Antibody Fv variants against an Acetomicrobium nucleotidyltransferase domain

The antibody covered a surface of helices and neighboring strands on a polymerase beta nucleotidyltransferase domain-containing protein from Acetomicrobium. Binding was never measured; every structure and outcome here was a computational prediction.

Target sequence: MDRREELRKTAERCVWVLKDKYKVKKVFLIGSLVTGFIHERSDIDLVVEGLSSDLYIKALTDLWDLLPAGVELNLIPYEDAFESLKEETLKEGELIYG

Starting design: VH: EVQLVESGGGLVQPGGSLRLSCAASGFTFSRYIMNWVRQAPGKGLEWVGQINNQKKYPTTHYAESVKGRFTISRDDSKNSLYLQMNSLKTEDTAVYYCARLRAPDLSFDYWGQGTTVTVSS VL: DIVMTQTPLSLSVTPGQPASISCKSSQSLLEDKGKTFLNWVLQKPGQSPQRLIYEKSKRSSGVPDRFSGSGSGTDFTLKISRVEAEDVGVYYCMQTNELPTFGQGTKLEIK

Backbone model:
Amino acid sequence: MDRREELRKTAERCVWVLKDKYKVKKVFLIGSLVTGFIHERSDIDLVVEGLSSDLYIKALTDLWDLLPAGVELNLIPYEDAFESLKEETLKEGELIYG
Amino acid sequence: EVQLVESGGGLVQPGGSLRLSCAASGFTFSRYIMNWVRQAPGKGLEWVGQINNQKKYPTTHYAESVKGRFTISRDDSKNSLYLQMNSLKTEDTAVYYCARLRAPDLSFDYWGQGTTVTVSS
Amino acid sequence: DIVMTQTPLSLSVTPGQPASISCKSSQSLLEDKGKTFLNWVLQKPGQSPQRLIYEKSKRSSGVPDRFSGSGSGTDFTLKISRVEAEDVGVYYCMQTNELPTFGQGTKLEIK
């Protein structure tokens, strides 16, 4: 199994938790998994719409439990993102749920 | 030994600005979510805000009482947490603590010794 | 925001006697994994706060077993089975189920 496929499967597990437990509206995948080269320490970058800011840290720590060794996660609330990141997400991101 | 040391407190007039620092040692600072908590004279503890450890897209959250006026940042290369306070009010007079969030139990397991901010005419 | 309400706000206890502090949350703190993110923090006179109890009932390292936490849902209790002079200070409950909030604090004194 190549590294990109492994990271995408991990992202799908993260999406399941965000969907099921946190009832989010949309999840986008951005960054190197969509547009770049994959290496041993490549991140999973998720932009999420509809995650309550009050629950962000709890959600983040739940997702940390799903990560293989050496994999980092960036969980970004769409509502809190700078406009440039919102534009990047809509233009170049891959909608994986919603 | 985990240590958190705050500095930068002082006397400032209403409407002024002040920047607090929290120097961390004894742990891998870049792996932890960090918080600011304050305590007004003779009052209880009040959470001020937090910053996560994401390097590319650090995410911050704030108590409503400070939102828009306070900004939390971090510099992992210096093992330091910062609180920029703008448009200060007399109500912001307090001892300010930095605190480390421990996952998975979501507790504040280590606290600094505090730095005092006085906002007075 | 989850409002945390402590009672009593002040407690004066003879050494060797028990003490009990109540903390009520405005919303349930029950987690789907059975964890309860309810904490007790102690601030001794002239000192910074320190973690006392986490996950409702787990004692921090070095905390004597005369301290115990209990409760469920919205109602939580910190008990000290035999109060000692070193226990003086202000006790805060705190939740981290959402953005952190503290109770008002309970000042424990020796009479």

Numbering is sequential along each chain. Binder residues carry the prefix VH or VL, and all others belong to the target. VH lay over the helical residues Y56, I57, T61 and W64 and reached the strand residues D45 and N74 to P77. VL faced a charged patch of K21, D54, K58 and D62. Each mutant was made from, and compared with, the best design so far, called the reference.

1. VH Y57L/VL N97D changed a CDR-H2 tyrosine that rested against target N74, I76 and L85, and a CDR-L3 asparagine that hydrogen-bonded to K58. By the model, the mutant was far less likely to bind than the starting design. No reliable complex emerged, and the loss of the aromatic ring could not be separated from the added negative charge.

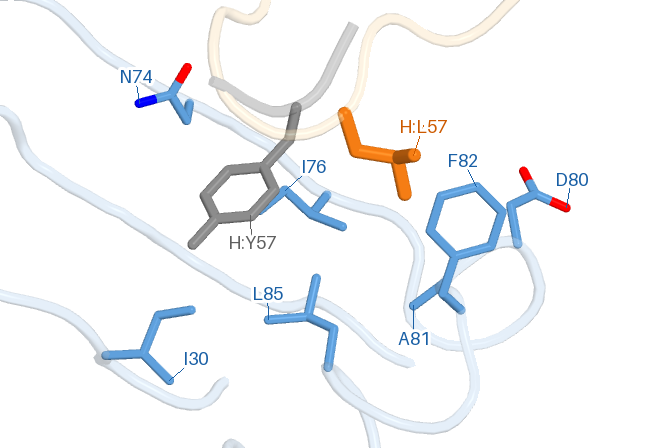
VH Y57L, with the old side chain in gray, the new one in orange and target residues, including N74, I76 and L85, in blue. Throughout, dashed lines are the polar contacts of just the one model drawn; only those that persist from model to model count as bonds in the text.

2. VH Y57R altered only the tyrosine that lay on N74, I76 and L85. Binding became far less likely in the model, which could not place the antibody with confidence. A flexible, charged arginine was probably a poor substitute for a flat ring on this largely nonpolar patch.

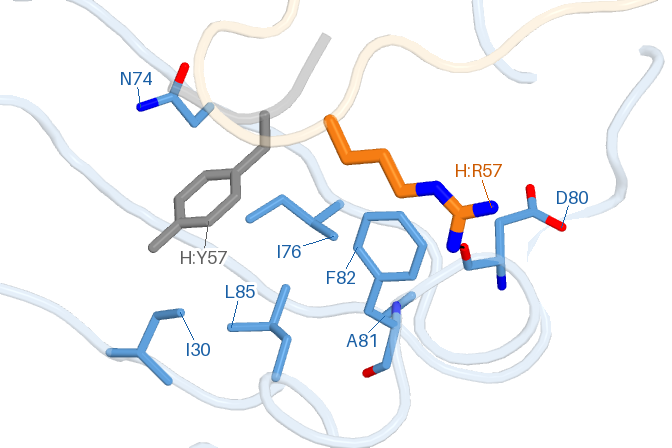
VH Y57R beside target N74, I76 and L85.

3. VL E31D shortened a CDR-L1 glutamate that formed salt bridges with target K21 and K58 and leaned on the latter. The model judged this mutant far more likely to bind, and it became the reference. The contacts did not explain the gain: in this structure the aspartate lacked those salt bridges and sat near the similarly charged D62.

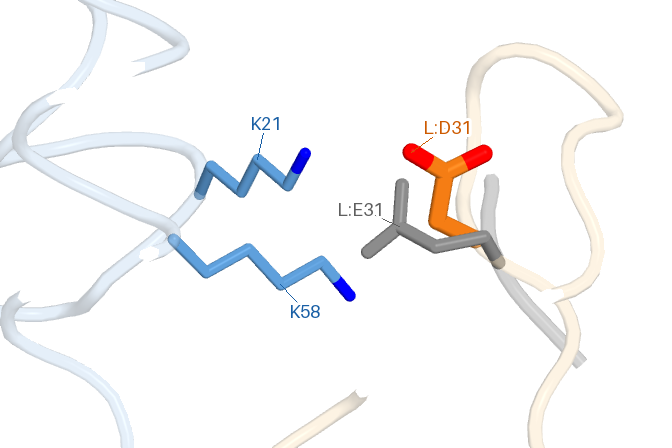
VL E31D with target K21 and K58.

4. VL D31N replaced the aspartate near target D62 with its neutral amide. The mutant was predicted to be much less likely to bind and had no dependable bound arrangement. Since the two side chains are almost the same size, the negative charge seemed to matter, perhaps because K21 and K58 were nearby.

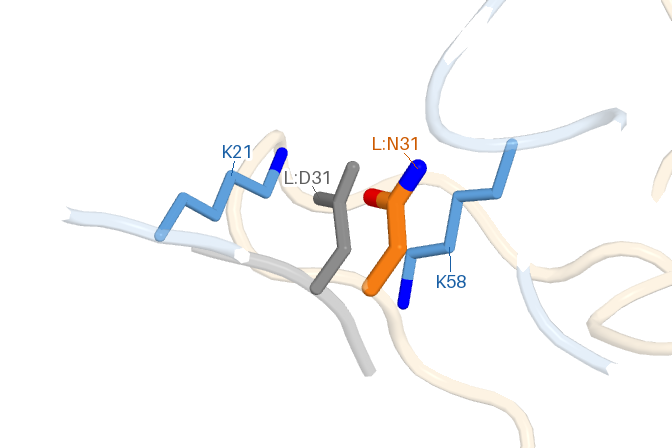
VL D31N with target K21 and K58.

5. VH Q54Y exchanged a CDR-H2 glutamine that touched target N74 and hydrogen-bonded to Y56 and the backbone of L75. By the model, binding was far less likely, and the position of the antibody was uncertain. A rigid, bulky ring presumably could not reproduce the way the glutamine amide linked a helix to a strand.

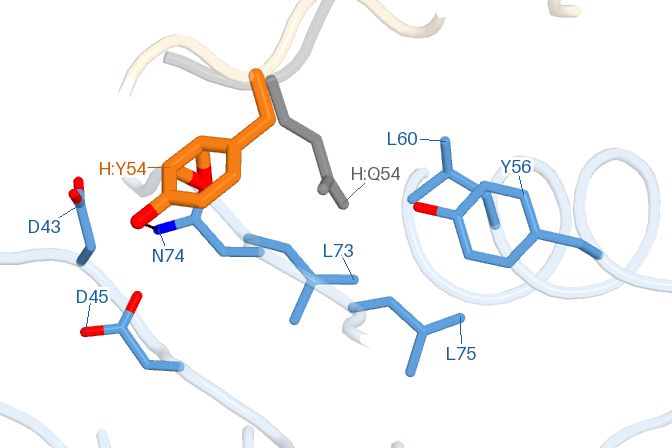
VH Q54Y among target Y56, L60, N74 and L75.

6. VH L106G removed the CDR-H3 side chain that lay against target T61. This left the antibody much less likely to bind, according to the model. No trustworthy complex was available to inspect, but glycine offers no side chain for packing and may also have loosened the loop.

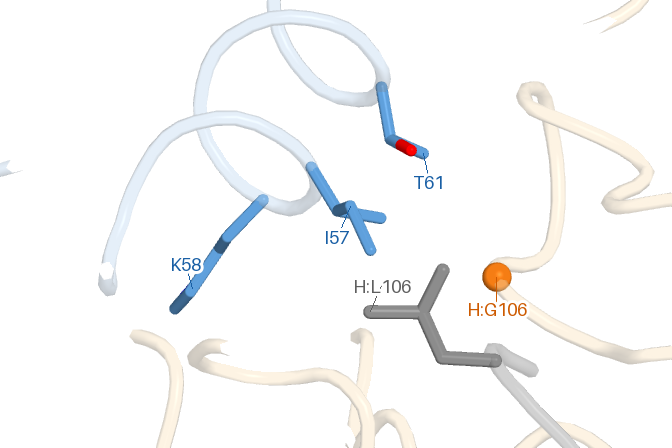
VH L106G facing target I57, K58 and T61.

7. VH Q54F/VL E98N replaced the glutamine bonded to target Y56 and L75, along with a CDR-L3 glutamate that pressed against the acidic D54. The model rated the pair far less likely to bind and gave it no settled placement. Phenylalanine cannot make the glutamine's hydrogen bonds, a plausible cause in view of mutant 5, although the VL mutation may have contributed.

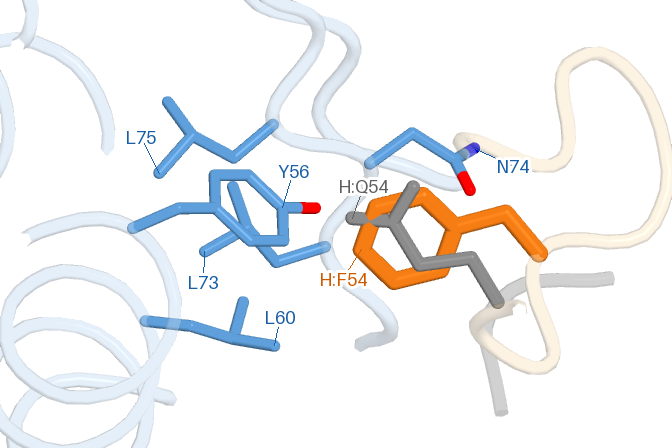
VH Q54F among target Y56, L60, N74 and L75.

8. VH K55R/Y57H changed a CDR-H2 lysine paired with target E72 and the tyrosine that, in this reference, touched I76 and L85. Predicted binding was far less likely. The arginine formed a salt bridge with D43 instead, while the histidine still met I76 and L85. The smaller, more polar ring may have covered them less well, but the switch of salt bridge could also have been responsible.

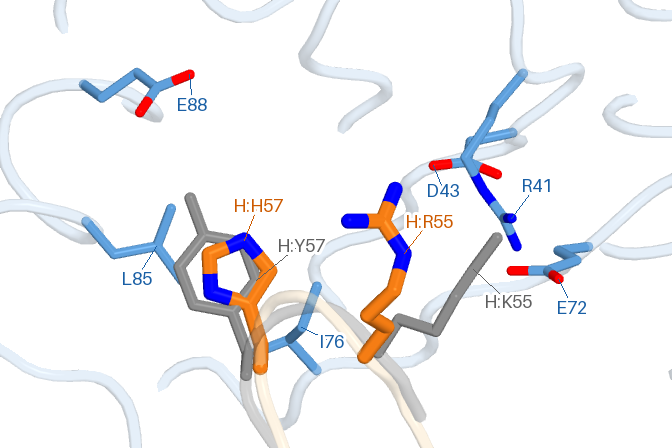
VH K55R/Y57H with target D43, E72, I76 and L85.

9. VH Q54D put a short acid in place of the glutamine that bridged target Y56 and the L75 backbone. The mutant was far less likely to bind, by the model. Aspartate stayed in contact with N74 but made neither hydrogen bond. Together with the aromatic substitutions, this suggested that the site needed both the reach of glutamine and its ability to donate a hydrogen bond.

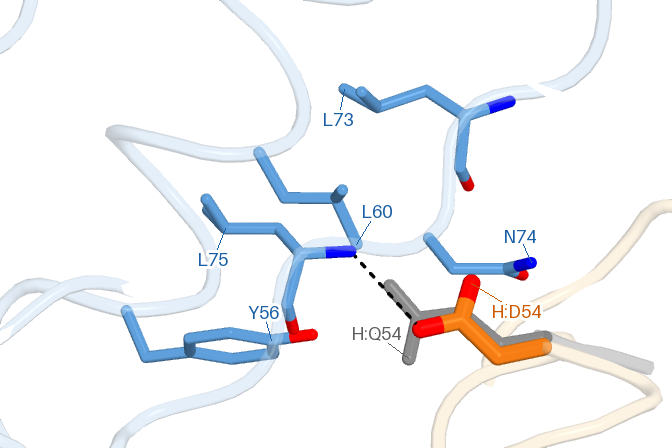
VH Q54D near target Y56, N74 and L75.

10. VL K56A/E98R trimmed a CDR-L2 lysine that had no persistent target contact and reversed the charge of the glutamate against D54. The model found the mutant more likely to bind, and both mutations were carried forward. VL R98 formed a salt bridge with D54 and lay along D54 and L55, while VL A56 made no lasting contact. VL D1 also ceased to sit close to D54. Turning repulsion into attraction was the likeliest explanation, though neither mutation was tested alone.

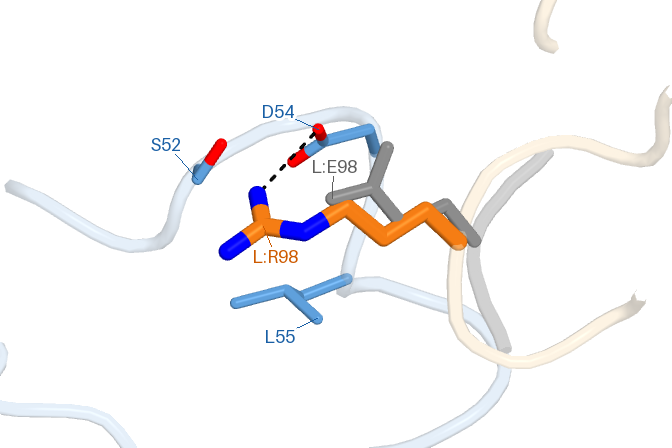
VL E98R beside target S52, D54 and L55.

11. VL D31T/R98H replaced the aspartate, which now paired with target K21 and touched K58, and the arginine that engaged D54 and L55. The chance of binding fell steeply in the model, and no credible complex was obtained. Each mutation removed a charge complementary to the target, so either or both could have caused the drop.

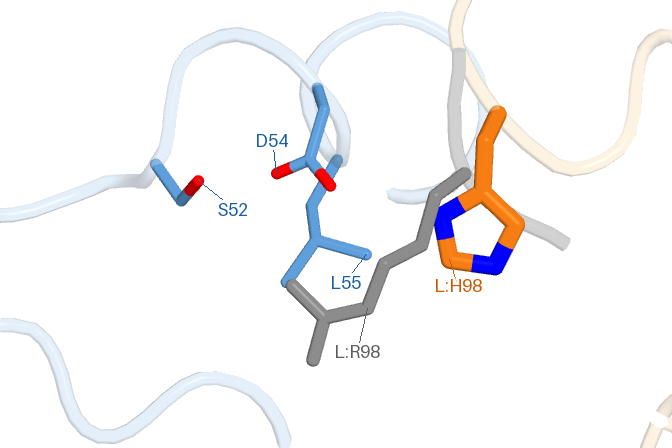
VL R98H beside target S52, D54 and L55.

12. VL D31S changed only the aspartate that met K21 and K58. By the model, this mutant was far less likely to bind. Serine merely grazed K58, and both VH L106 and VL F37 lost their packing against that lysine, although VH Q54 gained contact with L75. As with asparagine, a small polar group seemed insufficient without the negative charge, which may have helped hold K58 in place.

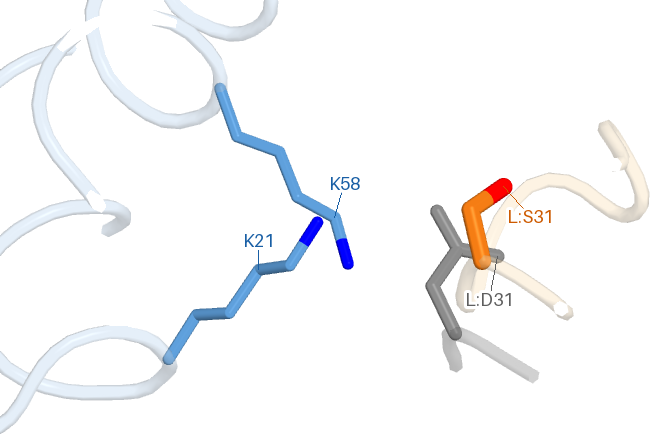
VL D31S with target K21 and K58.

13. VH N53P substituted proline for a CDR-H2 asparagine resting on target W64. Binding was more likely according to the model, so this mutant became the reference. Proline also rested on W64, and the unchanged contacts offered no clear explanation. Its nonpolar ring may have suited the tryptophan, or its restricted backbone may have steadied the loop.

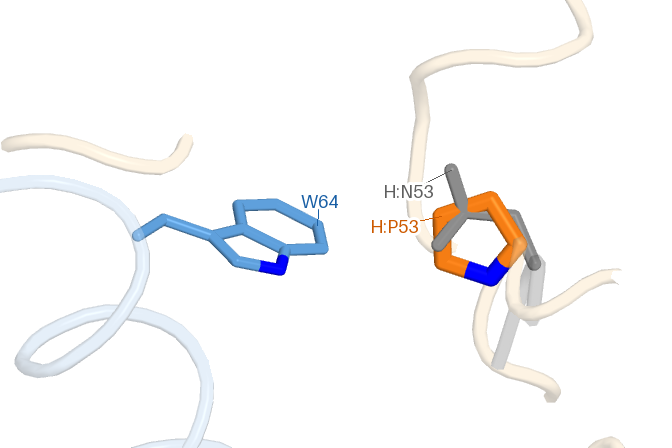
VH N53P against target W64.

14. VH N52T/VL N97L replaced two asparagines: the first hydrogen-bonded to target Y56 and touched L60, and the second hydrogen-bonded to K58. The model rated the mutant more likely to bind, and it was adopted as the reference. Both hydrogen bonds disappeared, but VH T52 still touched L60 and VL L97 packed against K58. VH T59 gained a hydrogen bond to Y56, VH Q54 reached L60, and VL D31 traded its K21 salt bridge for packing on K58. Contacts of VH K56 with N74 and VH H61 with S53 were lost. Better packing may have outweighed these losses, but the credit could not be divided between the mutations.

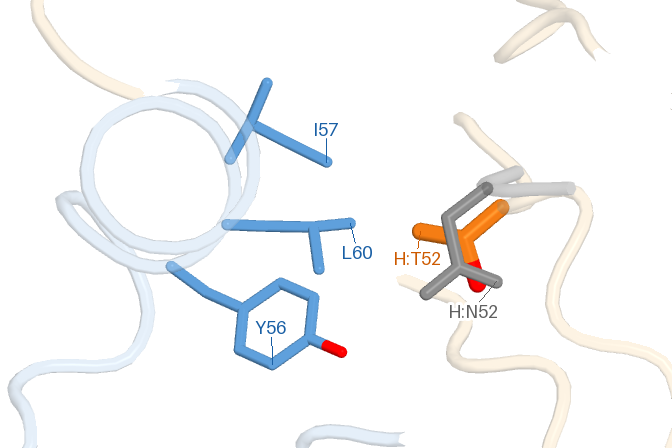
VH N52T near target Y56, I57 and L60.

15. VL F37Q/R98H altered a CDR-L1 phenylalanine lying against target K58 and the arginine salt-bridged to D54. The result was less likely to bind, by the model. Glutamine hardly reached K58, and histidine kept contact with D54 and L55 but made a hydrogen bond in place of the salt bridge. VL D32 switched from K21 to K58 and approached the acidic D62, which paired with VL K33. Poorer packing on K58 and weaker attraction to D54 were both plausible costs.

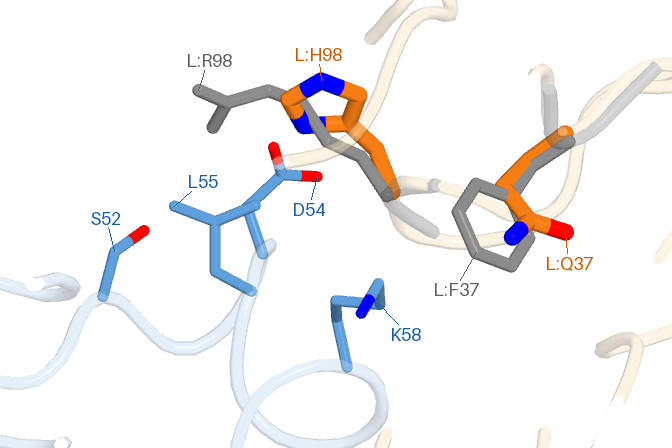
VL F37Q/R98H with target D54, L55 and K58.

16. VH L106W/VL L99K changed the leucine on target K58 and T61, and a CDR-L3 leucine that touched D54 and shared a backbone hydrogen bond with it. The model made binding far less likely. Tryptophan spread over I57, L60, T61 and W64 and hydrogen-bonded to T61, while VL K99 kept a backbone hydrogen bond to D54 without the packing. Among other shifts, VH I33 lost I57 and W64, and VH T52 moved from L60 to Y56. The large ring may have gained contacts by displacing its neighbors, though the lysine's part remained unresolved.

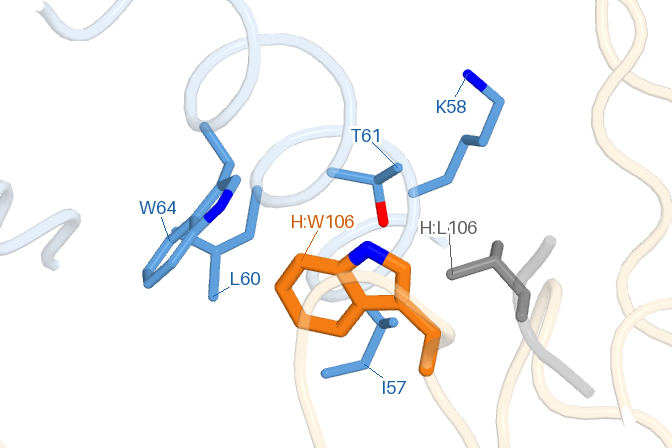
VH L106W among target I57, K58, L60, T61 and W64.

17. VH K56L/VL L97H replaced a CDR-H2 lysine that formed salt bridges with target D43 and D45, and the leucine against K58. This mutant was predicted to be less likely to bind. VH L56 touched R41 instead of the aspartates, and VL H97 both contacted and hydrogen-bonded to K58. VH L106 lost K58, VL L99 lost its backbone bond to D54, and VL R98 came near the like charge of K58. The missing salt bridges were a likely cost, but were not tested in isolation.

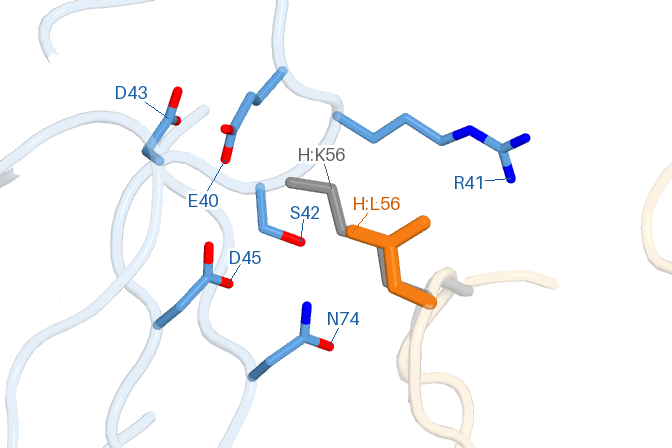
VH K56L near target R41, D43 and D45.

18. VH K56R/VL L97Y put larger side chains at the same positions, replacing the lysine paired with D43 and D45 and the leucine on K58. By the model, the mutant was about as likely to bind as the reference, which was retained. Arginine only brushed D45 and N74, whereas tyrosine lay against L55 and K58, and VL K33 gained a salt bridge with D65. Gains in VL may have offset the lost VH salt bridges, or each mutation may have mattered little.

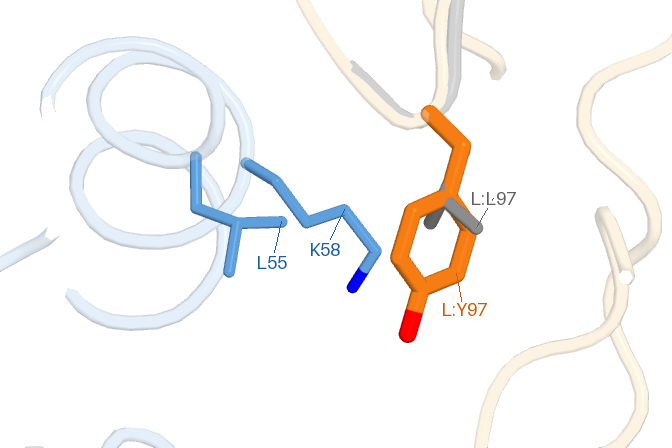
VL L97Y beside target L55 and K58.

The best design overall was mutant 14, which carried VH N52T/N53P and VL E31D/K56A/N97L/E98R. By the model, it was far more likely to bind than the starting design, and its interface was predicted with confidence.

Final design: VH: EVQLVESGGGLVQPGGSLRLSCAASGFTFSRYIMNWVRQAPGKGLEWVGQITPQKKYPTTHYAESVKGRFTISRDDSKNSLYLQMNSLKTEDTAVYYCARLRAPDLSFDYWGQGTTVTVSS VL: DIVMTQTPLSLSVTPGQPASISCKSSQSLLDDKGKTFLNWVLQKPGQSPQRLIYEASKRSSGVPDRFSGSGSGTDFTLKISRVEAEDVGVYYCMQTLRLPTFGQGTKLEIK

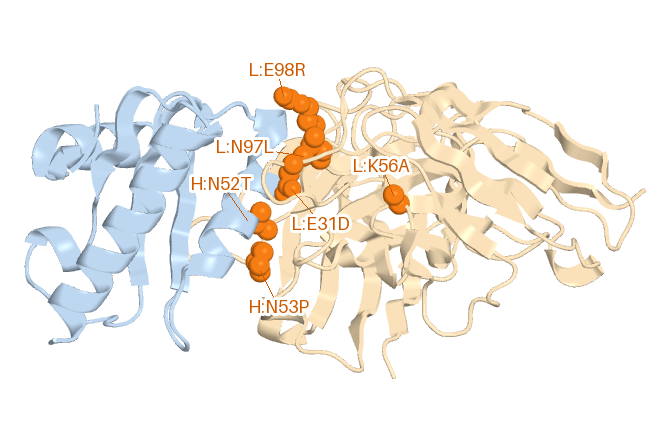
The final complex, with the target in pale blue, the binder in pale orange and side chains that differ from the start as orange spheres.

Along the target's strands, the predictions favored glutamine at VH 54 to link the L75 backbone to the helical Y56, and tyrosine at VH 57 to cover N74, I76 and L85. Lysine at VH 56 complemented D43 and D45, although arginine was tolerated in one pairing. Over the helical surface from Y56 to W64, they favored modestly sized side chains: proline at VH 53, leucine at VH 106 and, as part of a pair, threonine at VH 52. VH I33, Q50, T59, H61 and A103 also contacted this surface but were never varied.

At the charged patch, the clearest predicted preference was for a short acid, aspartate, at VL 31 near K21 and K58. Evidence from paired mutations also favored arginine at VL 98 opposite D54, leucine at VL 99 beside it, and side chains able to pack along K58, with phenylalanine at VL 37 and leucine or possibly tyrosine at VL 97. The predictions argued against neutralizing or lengthening VL D31, putting an aromatic or acidic residue at VH 54, giving up the tyrosine at VH 57, and making VH 106 much smaller or, less certainly, much larger.